The starting design is a nanobody (VHH) directed at a DUF2188 domain-containing protein from Saccharopolyspora, and it has no reliably predicted way of sitting on that target. All structures and effects on binding described here come from calculation, not experiment.

The target's sequence is: MAERHVVRDHAEGTWKVVDASTGKTESRTRTQAGAIAEAADKARRTGGGDVVIHGFDGEVNEKRTVAPAT

The starting nanobody's sequence is: QVQLVESGGGVVQPGRSLRLSCAASGFTFFTITMGWYRQAPGKQRELVASIRSLSGRINYADSVKGRFTISRDNSKNTMYLQMNSLKPEDTAVYYCAKSVLRGGDVYTYWGQGTQVTVSS

Predicted structure:
Amino acid sequence: MAERHVVRDHAEGTWKVVDASTGKTESRTRTQAGAIAEAADKARRTGGGDVVIHGFDGEVNEKRTVAPAT
Amino acid sequence: QVQLVESGGGVVQPGRSLRLSCAASGFTFFTITMGWYRQAPGKQRELVASIRSLSGRINYADSVKGRFTISRDNSKNTMYLQMNSLKPEDTAVYYCAKSVLRGGDVYTYWGQGTQVTVSS
Repeated sequence: MAERHVVRDHAEGTWKVVDASTGKTESRTRTQAGAIAEAADKARRTGGGDVVIHGFDGEVNEKRTVAPAT
Repeated sequence: QVQLVESGGGVVQPGRSLRLSCAASGFTFFTITMGWYRQAPGKQRELVASIRSLSGRINYADSVKGRFTISRDNSKNTMYLQMNSLKPEDTAVYYCAKSVLRGGDVYTYWGQGTQVTVSS
């Protein structure tokens, strides 16, 4: 089951989607909402999984479980 | 100050068991995964077992499935590796590791390692 983290990149002033298994950035967006949407879409398209949403302070604010697309 | 300290290594005969412990302290970053790696002489460091911090999902290397069990005690910030049915090929330095989110990137912290030797 995939796990993705939506995190604030303070140095660049952006939001990132990070794959927990590889540690790599999968996408970068200007807004947290944009990153959440991209993370959820990637989870749906790749068999489902969790999207872990971090606040500005780096603490986990929310975890969403995303069902796979068909 | 971030620190990972392994203990429990030693010399044992084939077929015996060992339990490794990893005490963590000083971590202020969010931990994504924690786990055990090993490095035998002349070989690359390899993953042995890992736990996803939030979900608790566990992965094992194929070579240790059914013999090794990773566990954790979050109240003590301690992770364990129970190693049963040890074989000479399990001989290696075992490292505990934590991968954390640091400034939006994943960074891995390592312990100093503990030697495990399986021989007659």

Residues are numbered sequentially along each chain, not by an antibody scheme. Every change is in the binder, and each mutant is made from, and compared with, the best design so far.

G104I, in CDR3, gives a poorer predicted binder. A flexible glycine becomes a bulky, branched residue, but neither design can be placed with confidence, so contacts cannot explain the result.

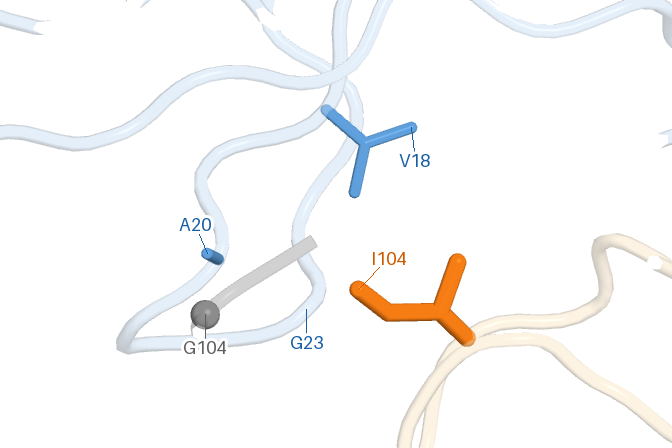
G104I near target V18, A20 and G23, with the old binder laid onto the new pose, the old side chain gray, the new one orange and target residues blue. The close-ups each come from a single predicted structure, whose polar contacts are dashed; some don't hold up in repeat predictions, and the text doesn't count them.

R52Y in CDR2, paired with L101S in CDR3, also underperforms in silico. One change trades a positive charge for an aromatic ring, the other a hydrophobic side chain for a small polar one. The pose stays uncertain, and their effects cannot be separated.

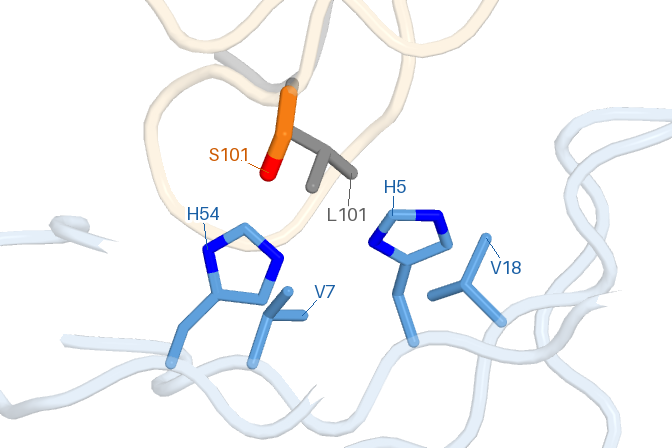
L101S with target H5, V7, V18 and H54.

With S99M in CDR3, the nanobody is a better predicted binder. A defined pose now appears, in which M99 rests against target G23. Glycine leaves its backbone exposed, and a long, pliable methionine plausibly covers that surface where serine falls short. S99M is carried forward.

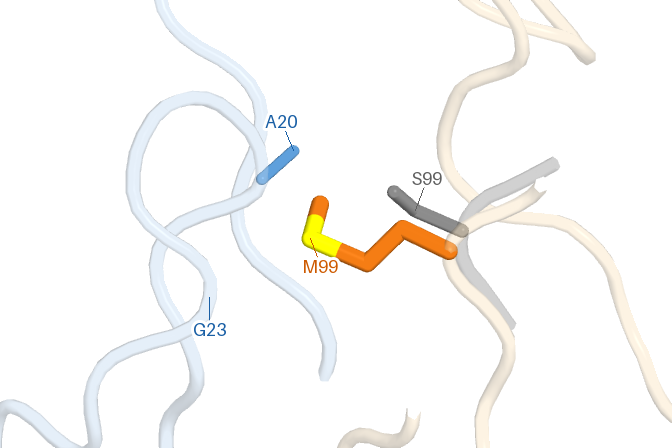
S99M with target A20 and G23.

The CDR3 double mutant G103V and G104R underperforms in silico. Beforehand, binder G103 only grazes target R8, D9 and H10, while the backbone of G104 hydrogen-bonds to target K16. Afterwards the pose is uncertain. Added bulk, lost flexibility or positive charge near K16 could each contribute.

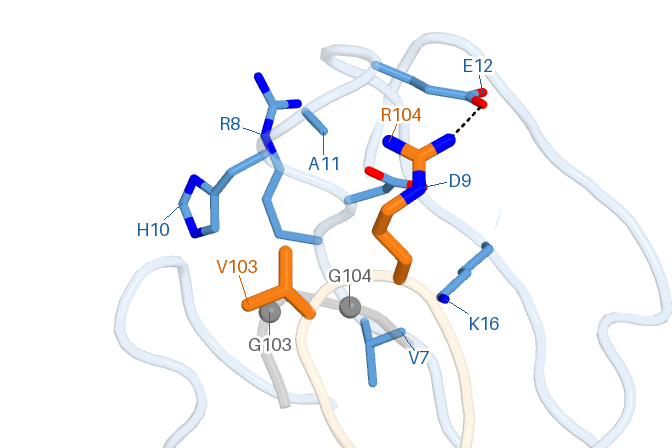
G103V and G104R with target R8, D9, H10 and K16.

G104K alone makes a far poorer predicted binder. The pose that held the backbone hydrogen bond to target K16 is no longer dependable. Repulsion between the two lysines is one possible cause, and the loss of glycine's backbone freedom is another.

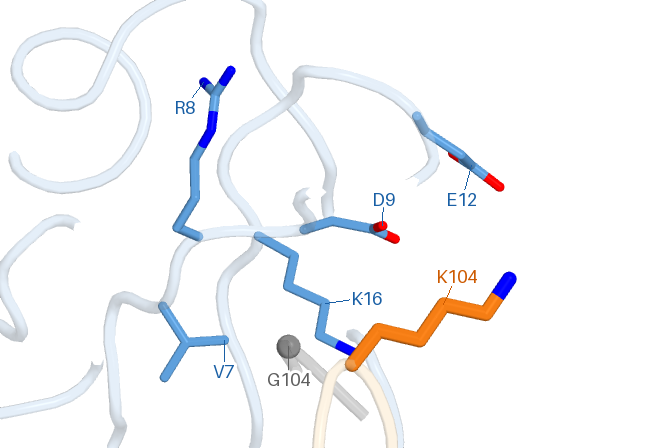
G104K with target V7, R8, D9, E12 and K16.

In CDR1, I32P underperforms by a wide margin in silico. Isoleucine lies against target A20, whereas the proline mutant has no well-defined placement. Proline restricts the backbone and removes its amide hydrogen, so it may distort the loop as well as give up a hydrophobic contact.

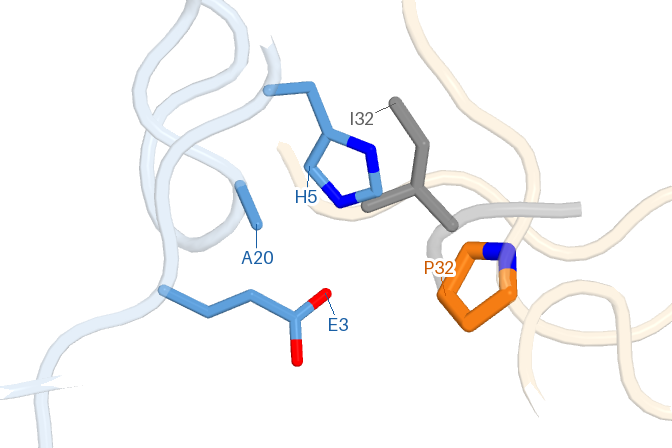
I32P with target E3, H5 and A20.

At the same position, I32L outperforms the best design so far in silico. Leucine keeps the contact with target A20 and also reaches H5, probably because it branches farther from the backbone than isoleucine does. The surroundings adjust too. Binder R52 exchanges its packing against target A20 and S21 for a hydrogen bond to the backbone of target M1, binder M99 gains target T22, and binder L101 leaves target H54. I32L is kept alongside S99M.

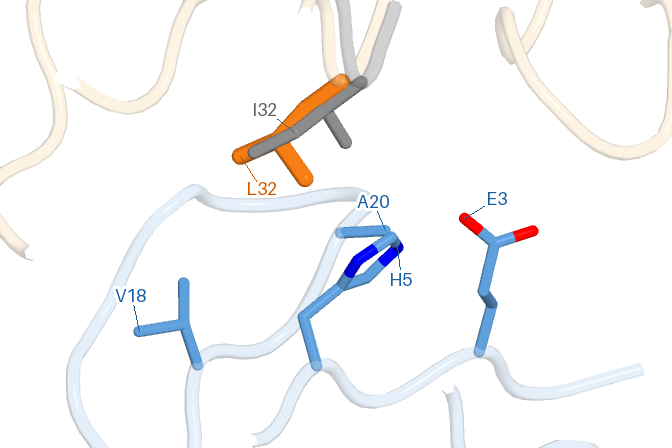
I32L with target E3, H5, V18 and A20.

The G104N mutant is a much poorer predicted binder. Once more, a pose with a backbone hydrogen bond to target K16 gives way to an uncertain one. Asparagine is neutral, so charge repulsion cannot be the whole explanation at this position, and a need for glycine's small size or flexibility fits better.

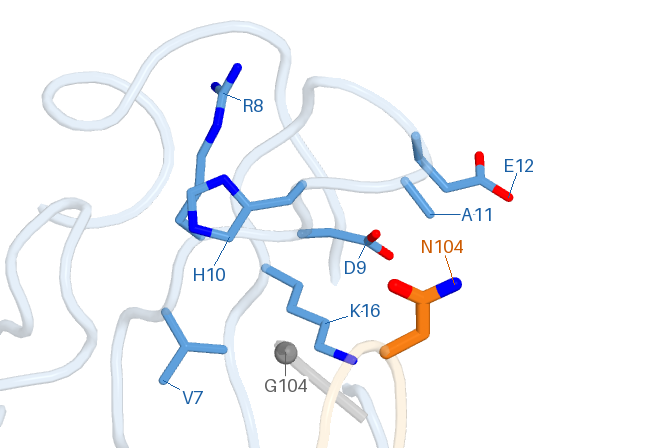
G104N with target V7, R8, D9, H10 and K16.

F30T, in CDR1, underperforms in silico. The phenylalanine ring sits against target H5, H54 and V60, and with threonine the binder cannot be reliably placed. Two histidine rings and a valine offer a broad surface that a short, polar side chain probably cannot cover.

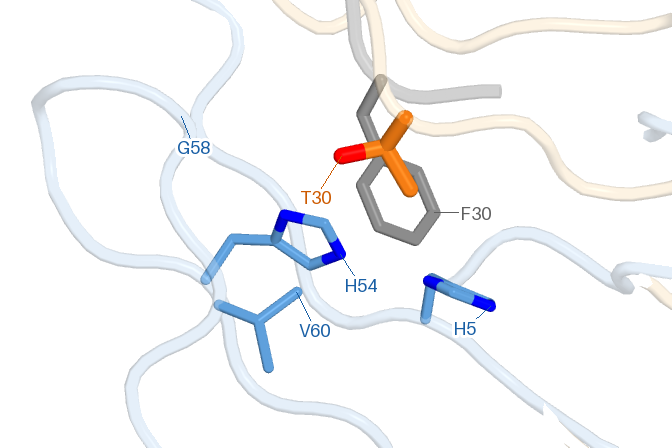
F30T with target H5, H54, G58 and V60.

I58K, in CDR2, leaves predicted binding about the same. Neither isoleucine nor lysine makes lasting contact with the target, which likely explains why the new charge matters so little. The change is not kept.

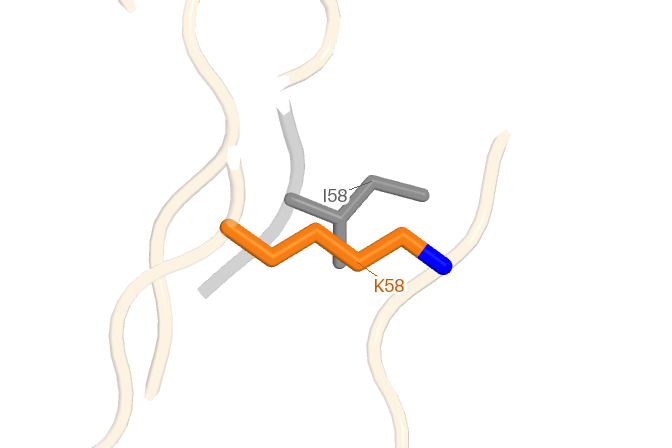
I58K, with no target residue close enough to be drawn.

F30Y yields a poorer predicted binder. Tyrosine meets the same target residues as phenylalanine, H5, H54 and V60, so the contacts do not explain the difference. Its hydroxyl may lose contact with water without finding a partner in return.

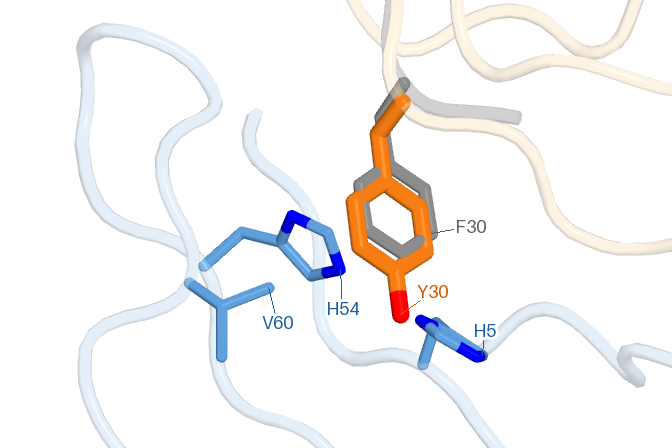
F30Y with target H5, H54 and V60.

Combining the reversion M99S with V106P, both in CDR3, gives a mutant that underperforms in silico. Serine loses methionine's contacts with target T22 and G23. Proline keeps valine's contact with target G23 and adds V18 and K24, while binder L101 also gains target V18. Touching more residues does not ensure a better design. Given the earlier result for S99M, losing methionine is a likely cost, though proline's own effect is not isolated.

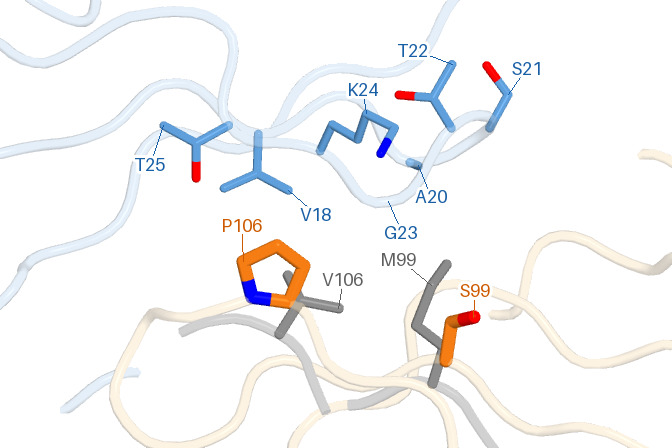
M99S and V106P with target V18, T22, G23 and K24.

T33N in CDR1 and R52L in CDR2 together make a far better predicted binder. Threonine hydrogen-bonds to the backbone of target A20, while asparagine, with its longer reach and amide group, bonds to the backbone of both A20 and S21. Leucine gives up arginine's hydrogen bond to the backbone of target M1 and settles against target E3, A20 and S21. Binder M99 loses its contact with target G23.

Both new residues thus engage the same target loop, and nonpolar packing beside the hydrogen bonds may help shield them from water. Neither change is tested alone, so the credit belongs to the pair, and both are carried forward.

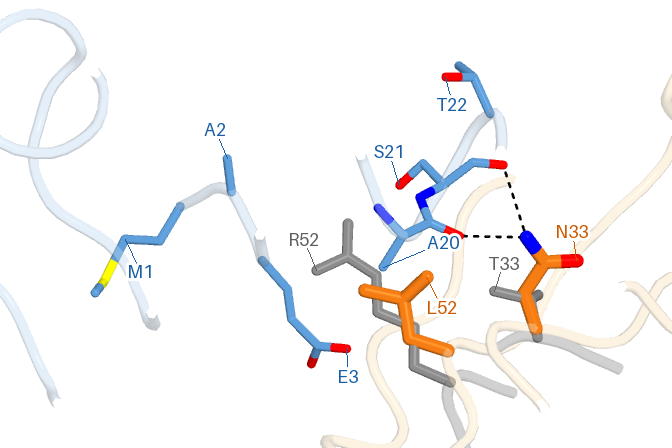
T33N and R52L with target M1, E3, A20 and S21.

F30V underperforms this new best design in silico. Valine still touches target H54 but loses H5 and V60. Hydrophobic character alone appears insufficient here without the span of the phenylalanine ring.

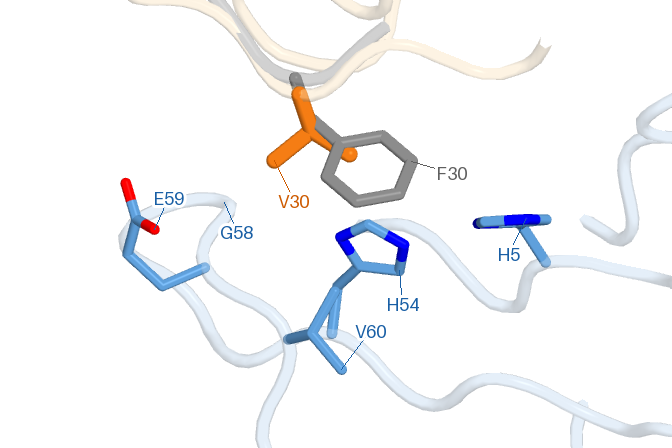
F30V with target H5, H54 and V60.

With G104Q, the design is a poorer predicted binder. The backbone hydrogen bond to target K16 survives, and glutamine adds packing against target V7, R8 and H10, so the contacts alone do not account for the decline. As with the other replacements here, a side chain may strain a loop shape that glycine adopts easily.

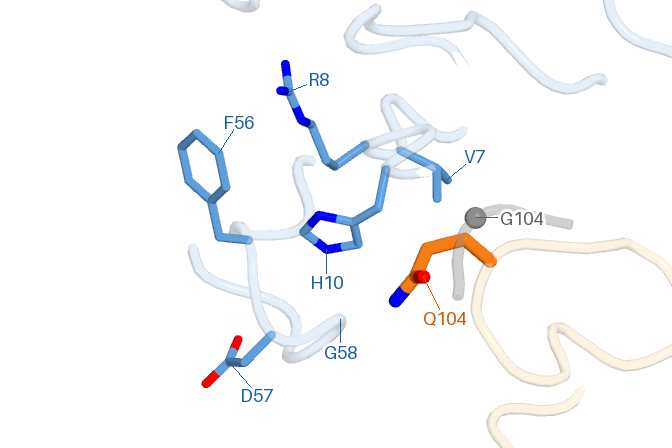
G104Q with target V7, R8 and H10.

L32I together with L52Y underperforms heavily in silico. Isoleucine keeps target A20 but loses H5, and tyrosine keeps target E3 but loses A20 and S21. Binder N33 also loses its hydrogen bond to the backbone of target S21. Regained contacts, from binder M99 to target G23 and binder L101 to target H54, do not compensate. The larger ring may fit poorly beside the target loop, but L32I also undoes an earlier gain, so tyrosine cannot take all the blame.

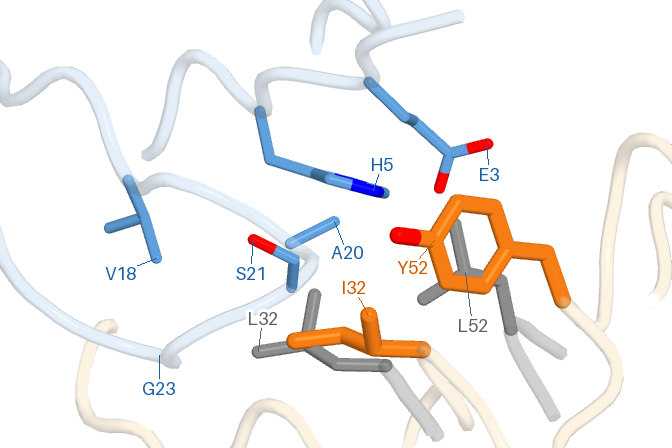
L32I and L52Y with target E3, H5, A20 and S21.

The best design overall carries I32L, T33N, R52L and S99M. It is a far better predicted binder than the start, and its interface is modelled with confidence.

Its sequence is: QVQLVESGGGVVQPGRSLRLSCAASGFTFFTLNMGWYRQAPGKQRELVASILSLSGRINYADSVKGRFTISRDNSKNTMYLQMNSLKPEDTAVYYCAKMVLRGGDVYTYWGQGTQVTVSS

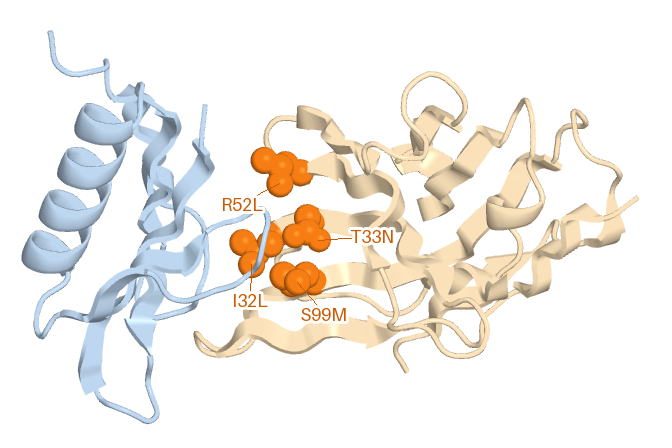
The whole final complex, with the target pale blue, the binder pale orange and the side chains from I32L, T33N, R52L and S99M as orange spheres.

For this target, the predictions favor a binder that covers the loop from A20 to G23 with nonpolar side chains and hydrogen-bonds to its backbone. Binder N33 and L52, favored as a pair, supply bonds and packing at target A20 and S21, with the leucine also reaching E3. A long, flexible methionine at binder position 99 lies against target T22, and binder V106 covers target G23. On the neighboring surface, shape appears decisive: leucine at binder position 32 bridges target H5 and A20, and phenylalanine at position 30 spans target H5, H54 and V60.

Glycine is favored at binder position 104, where the backbone bonds to target K16. Binder D105 forms a salt bridge with that lysine, although it also lies near the like charge of target D9. Binder L101 meets target V7, binder L54 meets target V52, and binder R57 both touches target M1 and bonds to its backbone. None of these four is varied alone, so their ideal side chains remain open.

The predictions disfavor every tested replacement of binder G104, smaller or hydroxyl-bearing residues at position 30, proline or isoleucine at 32, and serine at 99. Tyrosine at 52 is suspect, though it appears only in double mutants, while lysine at 58, which has no steady contact with the target, makes little difference.